# Interface mutations in a minibinder against the BRCT domain of At4g02110

The target is the BRCT domain of the *Arabidopsis thaliana* BRCT domain-containing protein At4g02110.

Target sequence: FQDQEHEPKFFIVSGPRSQRNEYQQIIRRLKGKCCRDSHQWSYQATHFIAPEIRRTEKFFAAAASGSWILKTDYVADSKEAGKLLQEEPYEW

Starting binder sequence: SNNMTPYEILKAIADAIMGSPTLPYRLLRILSLFEADEEAKGRPSADDREFLAAVYQVKAEIRARLAQ

Co-folded model of the target and the binder:
Amino acid sequence: FQDQEHEPKFFIVSGPRSQRNEYQQIIRRLKGKCCRDSHQWSYQATHFIAPEIRRTEKFFAAAASGSWILKTDYVADSKEAGKLLQEEPYEW
Amino acid sequence: SNNMTPYEILKAIADAIMGSPTLPYRLLRILSLFEADEEAKGRPSADDREFLAAVYQVKAEIRARLAQ
């Protein structure tokens, strides 16, 4: 699930609202873009942060677009590192 | 409006990404995670069993295409 280096990283975060808000704030501080909370997938998205694997429209859209589907640890560890980390170790 | 079966949905995803050198292997991993998650549930519904059957079939098709 390769990023193009000249395009911004655009995140959709899944999970409980308070957790989503926390992670979105972290991502923005690290210069990532976040989609607004929505029932619909944004096709600009490159990263899908999910606390669990679920049979949802967002999950299938992420898979079909070749987006990174990542564990929430990606955000926590990126915060500690002060930068958005490499995605591969955090892939579900 | 949209009457796609679970098989048709998963097949369309697989077809969309089979041209990539890496995405088919990543999809196989994700489909295996779905299997594990669904099998851990007790008392599968008919919809759950249909979804699992679709997962098994699409995984087999991906593997066959990769072996060519």

All structures and binding effects described here are predicted by computation, and none is an experimental measurement.

## 1. F51E

F51E is computed to be strongly unfavorable relative to the starting design, which remains the reference. Binder F51, in helix 3, lies against target R55. Glutamate could in principle pair with that arginine, but the candidate cannot be placed reliably on the target, so its contacts are unknown. A negative charge appears to be no substitute for the phenyl ring.

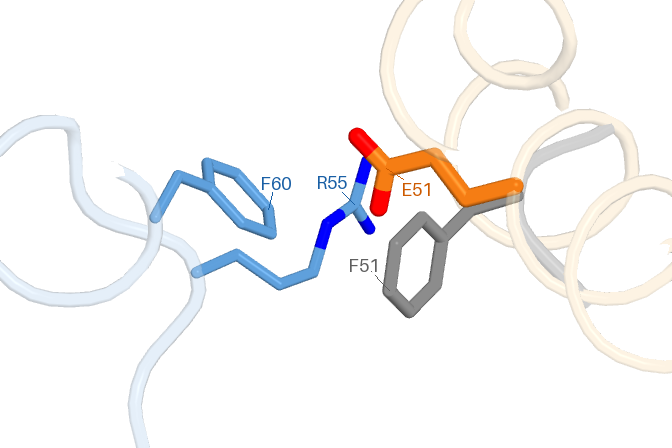
F51E overlaid on the reference pose near target R55 and F60, with the old side chain in gray, the new one in orange and target residues in blue. Dashes in these pictures mark polar contacts in a single prediction; a bond that most other predictions lack is treated as absent in the text.

## 2. I13V

I13V is predicted to strengthen binding, and this candidate becomes the reference. In binder helix 1, I13 touches F60, A63 and A64, a nonpolar helical patch on the target. Valine keeps the alanine contacts but does not reach F60 in this model. The shorter side chain may fit more comfortably between the helices, although no added contact explains the gain.

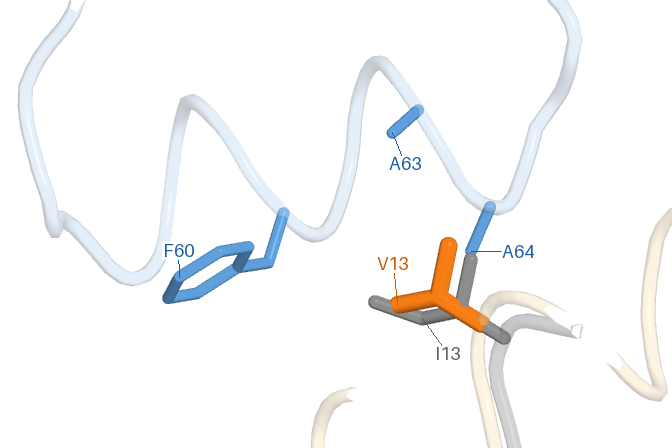
I13V beside target F60, A63 and A64.

## 3. D37Q

The D37Q candidate scores above the reference, and the mutation is carried forward with I13V. Binder D37, in helix 2, has no persistent contact with the target, whereas glutamine forms a hydrogen bond to the backbone of target loop residue I53. Its longer reach and its ability to donate a hydrogen bond plausibly account for the improvement.

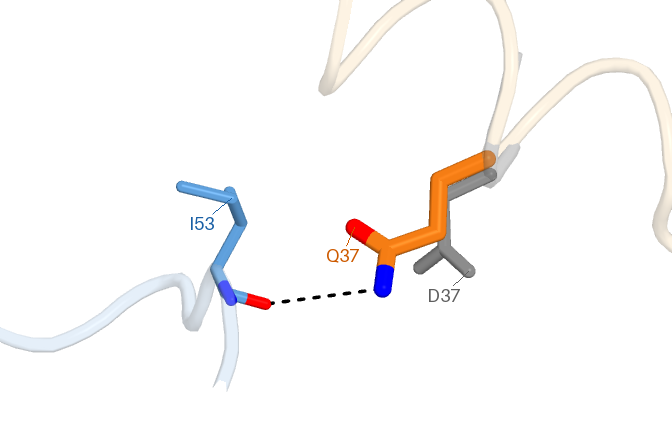
D37Q with target I53.

## 4. F51W

F51W gives a much poorer predicted binder and is not retained. Tryptophan contacts target R55 and F60, as phenylalanine does in the current reference. Elsewhere, binder D47 gains a salt bridge to R55, while binder F34 loses contact with F60. The larger ring may disturb neighboring side chains even though it keeps its own partners.

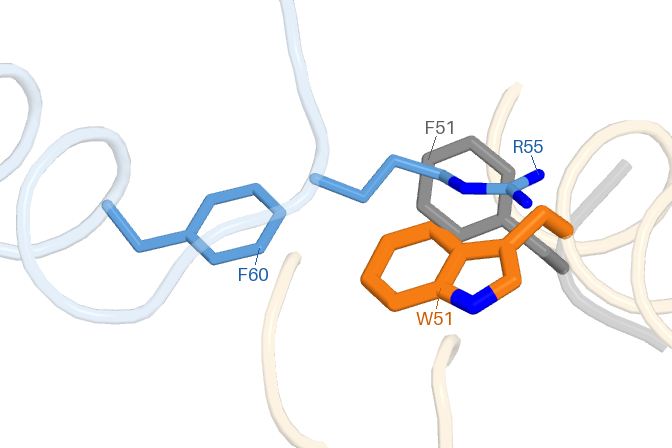
F51W near target R55 and F60.

## 5. R26F/E38Q

R26F/E38Q is predicted to weaken binding substantially, so the reference stands. Both mutations remove salt bridges from binder helix 2. R26 pairs with target E91 and touches W68, whereas phenylalanine rests against target I69, E91 and W92 without a charge partner. Binder E38 pairs with target R55, whereas glutamine makes no lasting contact.

Binder I30 gains contact with target I53, and binder K41 no longer sits near the like-charged R55, but binder L23 and L33 lose target G66 and W92, respectively. Lost charge pairing is a likely cost, though it cannot be divided between the mutations.

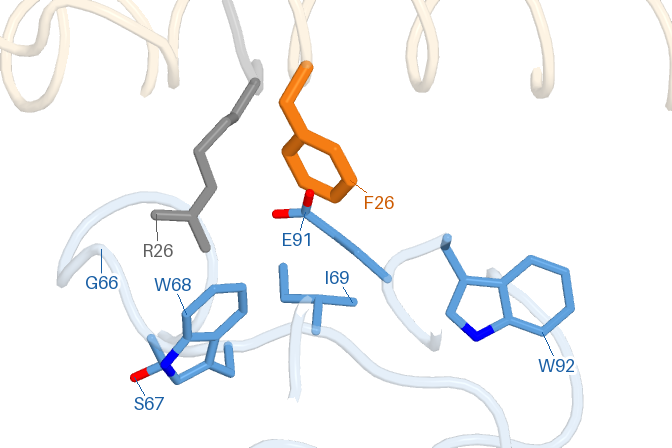
R26F among target G66, S67, W68, I69, E91 and W92.

## 6. I17V/L27W

I17V/L27W is computed to be favorable, and both mutations join I13V and D37Q in the reference. Binder position 17, in helix 1, touches target A64 as either isoleucine or valine. In helix 2, L27 has no stable target contact, but tryptophan reaches target F60 and A63. Covering this nonpolar patch with a broad ring is a plausible source of the gain, although the effect of L27W is not separated from that of I17V.

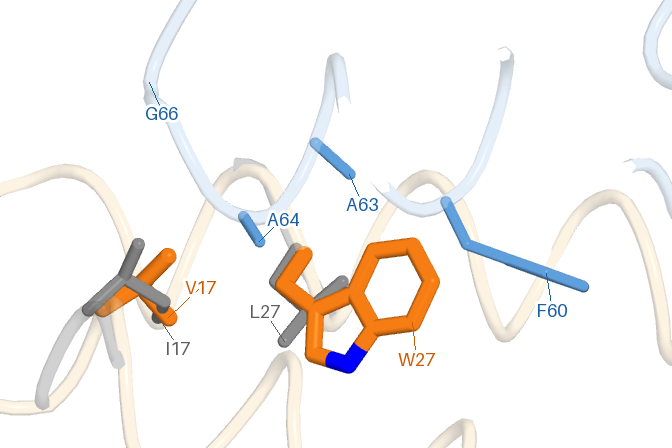
I17V/L27W with target F60, A63, A64 and G66.

## 7. F51N

The F51N candidate scores far below the reference and is set aside. Asparagine still touches target R55, but binder L33 loses target I53 and binder F34 loses target R54. Binder W27 gains target F59, and binder K41 is no longer close to R55. A small polar residue in helix 3 may give less support to helix 2 where it meets the target loop.

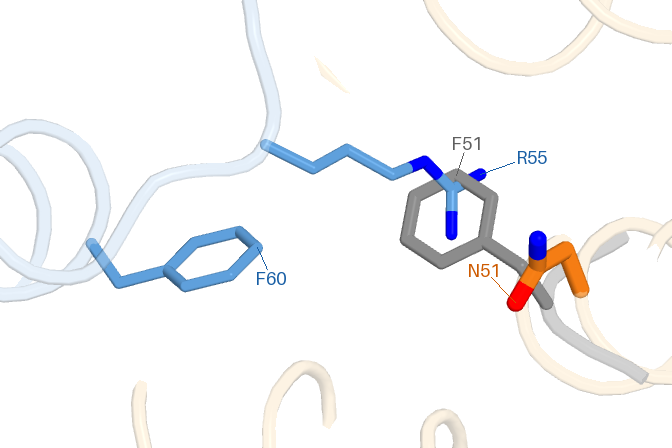
F51N beside target R55 and F60.

## 8. V17F

V17F is predicted to weaken binding markedly, and valine is kept. Binder V17 touches only target A64, while phenylalanine extends to A63 and G66 as well. Binder W27 gains target F59, but contacts present in the reference disappear: binder V13 with target F60, binder A16 with target A64, and binder L33 with target I53. The bulky ring probably makes its new contacts by displacing its neighbors.

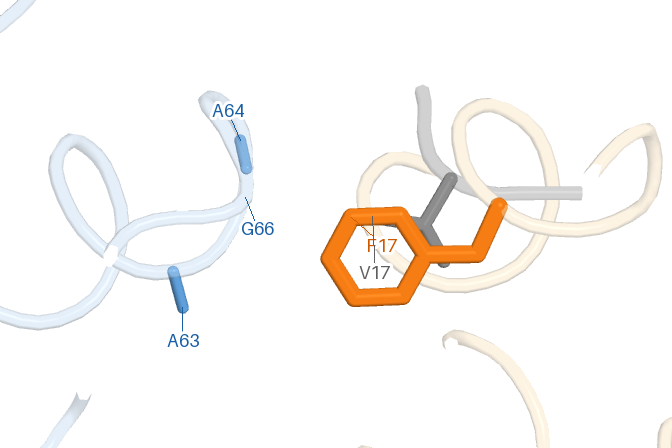
V17F near target A63, A64 and G66.

## 9. D48E/F51Y

D48E/F51Y is computed to be highly unfavorable and is not carried forward. In binder helix 3, D48 forms a salt bridge with target R55, which glutamate fails to maintain despite having the same charge. Tyrosine at binder position 51 stays against R55. Binder F34 loses target R54, and binder W27 gains target F59. The longer acid, the added hydroxyl or both may upset the fit around R55.

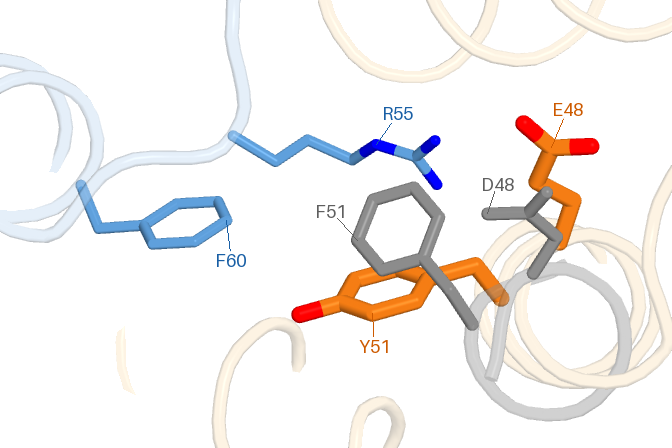
D48E/F51Y with target R55 and F60.

## 10. I30Y

I30Y scores about level with the reference, which keeps isoleucine. Binder I30, in helix 2, contacts target F59. Tyrosine preserves this contact, reaches target I69, E91 and W92, and forms a hydrogen bond to E91. The contacts alone do not explain the neutral result; the cost of accommodating the ring and shielding its hydroxyl from water may offset them.

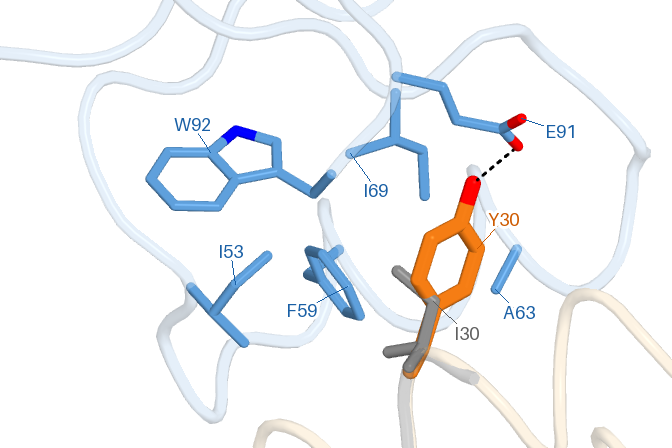
I30Y among target I53, F59, A63, I69, E91 and W92.

## 11. A16N/W27F

The A16N/W27F candidate is a poorer predicted binder, and neither mutation is kept. Binder position 16, in helix 1, touches target A64 before and after the change. Binder W27 spans target F60 and A63, whereas phenylalanine retains only A63, and binder F51 picks up contact with F60. Reduced coverage by the smaller ring could explain the decline, but the polar asparagine may also contribute.

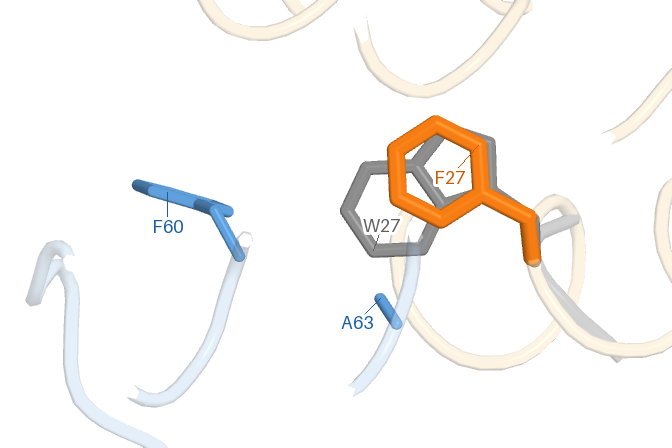
W27F beside target F60 and A63.

## 12. A16T/R26V

With A16T/R26V, the design scores far below the reference, which is unchanged. Valine at binder position 26 only grazes target E91, giving up arginine's salt bridge to it and the contact with target W68. Binder R29 forms a salt bridge to E91 instead, without rescuing the candidate. Threonine at binder position 16 stays on target A64, but binder V17 loses that contact. The result is consistent with a need for a long, basic side chain at position 26, although crowding by threonine is not excluded.

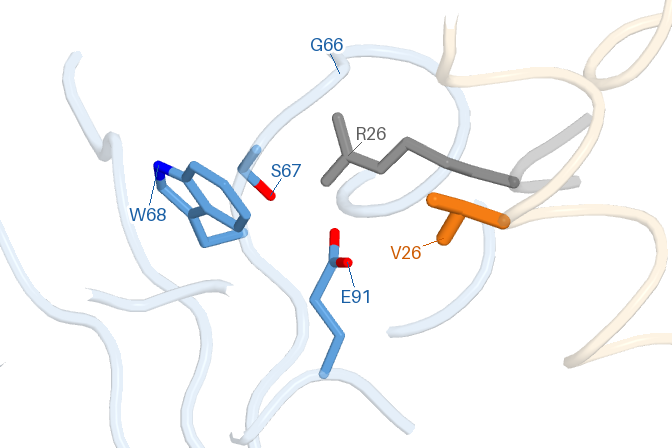
R26V near target G66, S67, W68 and E91.

## 13. L33D/E38D

L33D/E38D is predicted to weaken binding greatly and is discarded. Binder L33, in helix 2, sits against target I53 and W92, whereas aspartate makes only marginal contact with W92. The shortened acid at binder position 38 keeps its salt bridge to target R55. Binder R29 and F34 lose their packing against target W92 and R54, respectively, while binder W27 gains target F59. Placing a charge between hydrophobic residues is a likely liability, though neither mutation is examined alone.

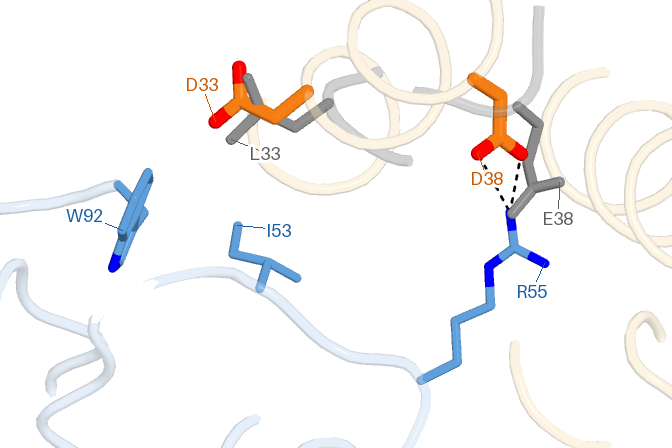
L33D/E38D with target I53, R55 and W92.

## 14. I9T

I9T is computed to be roughly neutral, and the reference stays as it is. Isoleucine and threonine at this site in binder helix 1 both contact target F60. Threonine is also branched and retains a methyl group, which may be all that this contact requires.

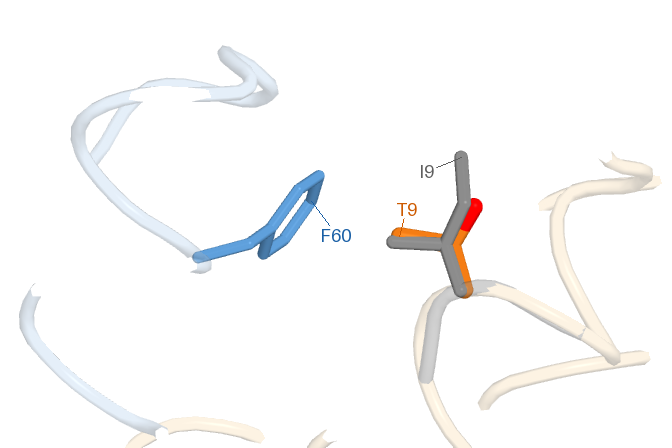
I9T beside target F60.

## 15. P6W

P6W leaves predicted binding essentially unchanged and is not adopted. Binder P6, early in helix 1, makes no consistent contact with the target. Tryptophan reaches target R55 and F60, and binder D47 gains a salt bridge to R55. Why these additions bring no benefit is unclear, although other binder residues already engage both target side chains.

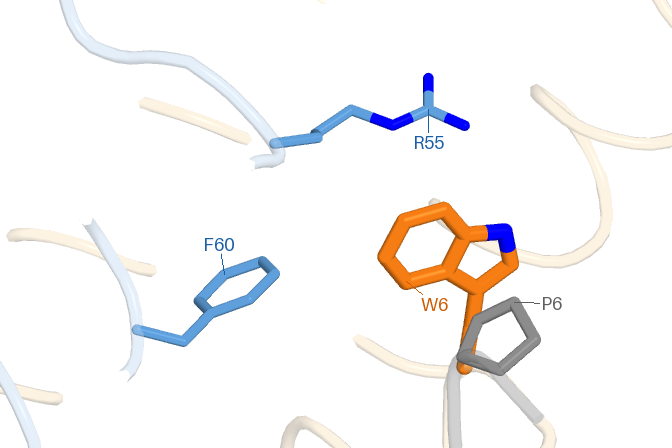
P6W near target R55 and F60.

## 16. A16S

The A16S candidate scores about the same as the reference, so alanine remains. Serine at binder position 16 preserves the contact with target A64. Its small hydroxyl group appears to be accommodated without finding a useful partner on the target.

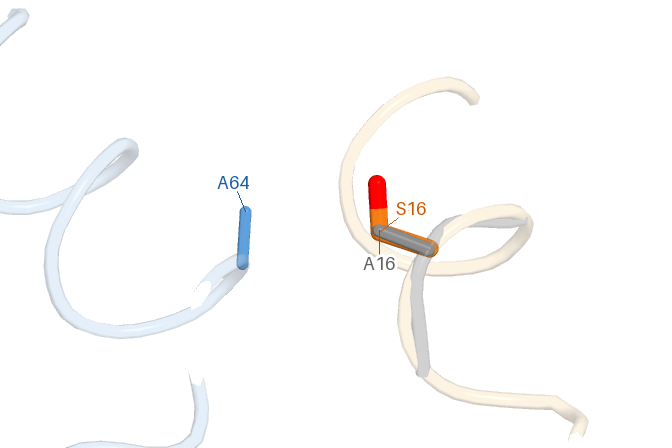
A16S with target A64.

## 17. F34Q/Q37F

F34Q/Q37F yields a far poorer predicted binder and is not retained. Binder F34, in helix 2, nestles among target I53, R54, R55, F59 and F60, of which glutamine keeps only I53. Phenylalanine at binder position 37 cannot make the hydrogen bond to the I53 backbone and finds no stable contact, and binder L33 also loses I53. The exchange preserves composition but removes a ring from a largely nonpolar site and a donor from a polar one; either loss could contribute.

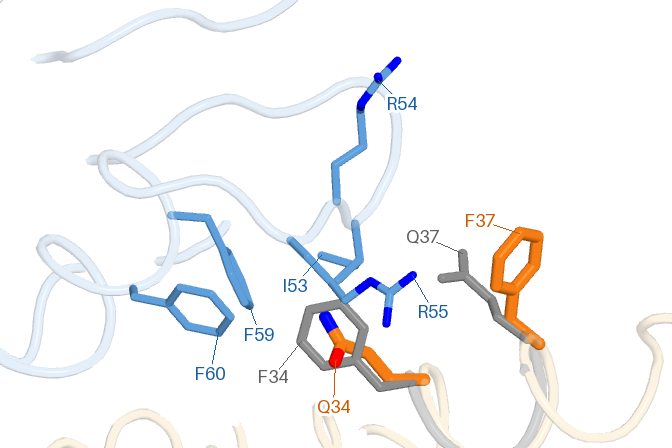
F34Q/Q37F among target I53, R54, R55, F59 and F60.

## 18. A16V

A16V is predicted to have little effect on binding, and the reference is kept. Valine at binder position 16 touches target A64 as alanine does, while binder V17 loses its contact with A64. Together with A16S, this suggests that the position tolerates modest changes in size and polarity.

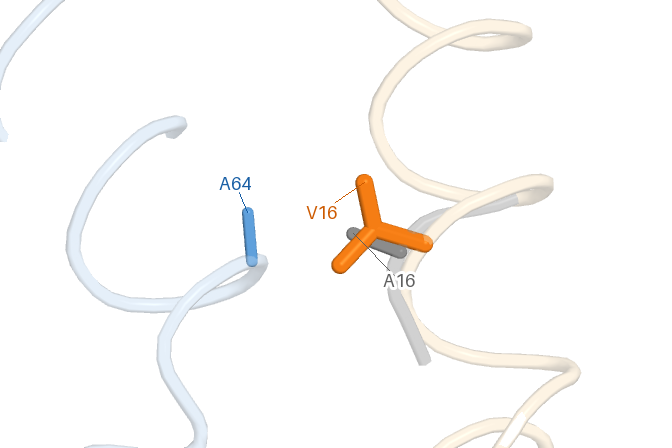
A16V beside target A64.

## Final design and predicted preferences of the target

The best design overall is I13V/I17V/L27W/D37Q. It scores far above the starting design, and its interface is modelled with confidence.

Final binder sequence: SNNMTPYEILKAVADAVMGSPTLPYRWLRILSLFEAQEEAKGRPSADDREFLAAVYQVKAEIRARLAQ

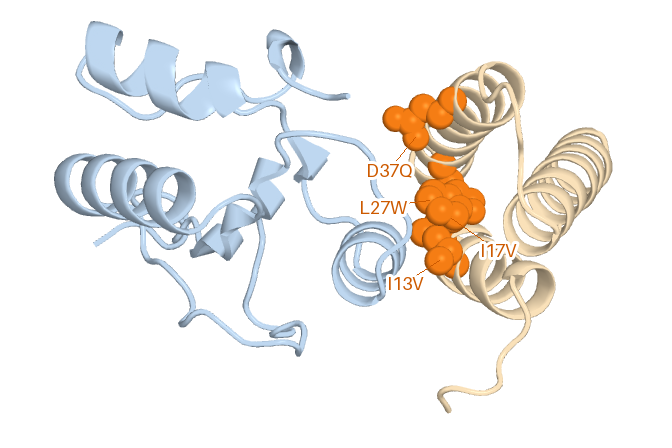
The whole final complex, with the target in pale blue, the binder in pale orange and the side chains changed by I13V/I17V/L27W/D37Q as orange spheres.

The predictions favor a binder that covers target F59, F60, A63 and A64 with hydrophobic side chains of well-matched size. Binder helix 2 supplies much of this surface through aromatic W27 and F34 and aliphatic I30, with L33 extending it to target I53 and W92. In helix 1, compact residues are preferred opposite the target alanines: valine scores above isoleucine at position 13 and far above phenylalanine at position 17.

Around this core, the favored design matches the target's polar groups. Binder Q37 forms a hydrogen bond to the backbone of target I53, and basic R26 pairs with target E91. Target R55 is met by acidic binder E38 and D48 and by F51, where phenylalanine is preferred to glutamate, asparagine and tryptophan. The evidence for binder positions 26, 27, 33, 34, 38 and 48 comes from paired mutations, so their individual requirements are less certain.

The predictions argue against replacing binder F51, adding bulk at position 17, putting polar residues at 33 or 34, and giving up the salt bridges. Binder positions 6, 9, 16 and 30 accept the single mutations examined without improving, even where a larger ring reaches more of the target. Added contact is therefore no guarantee of stronger predicted binding, particularly when it comes at the expense of the existing fit.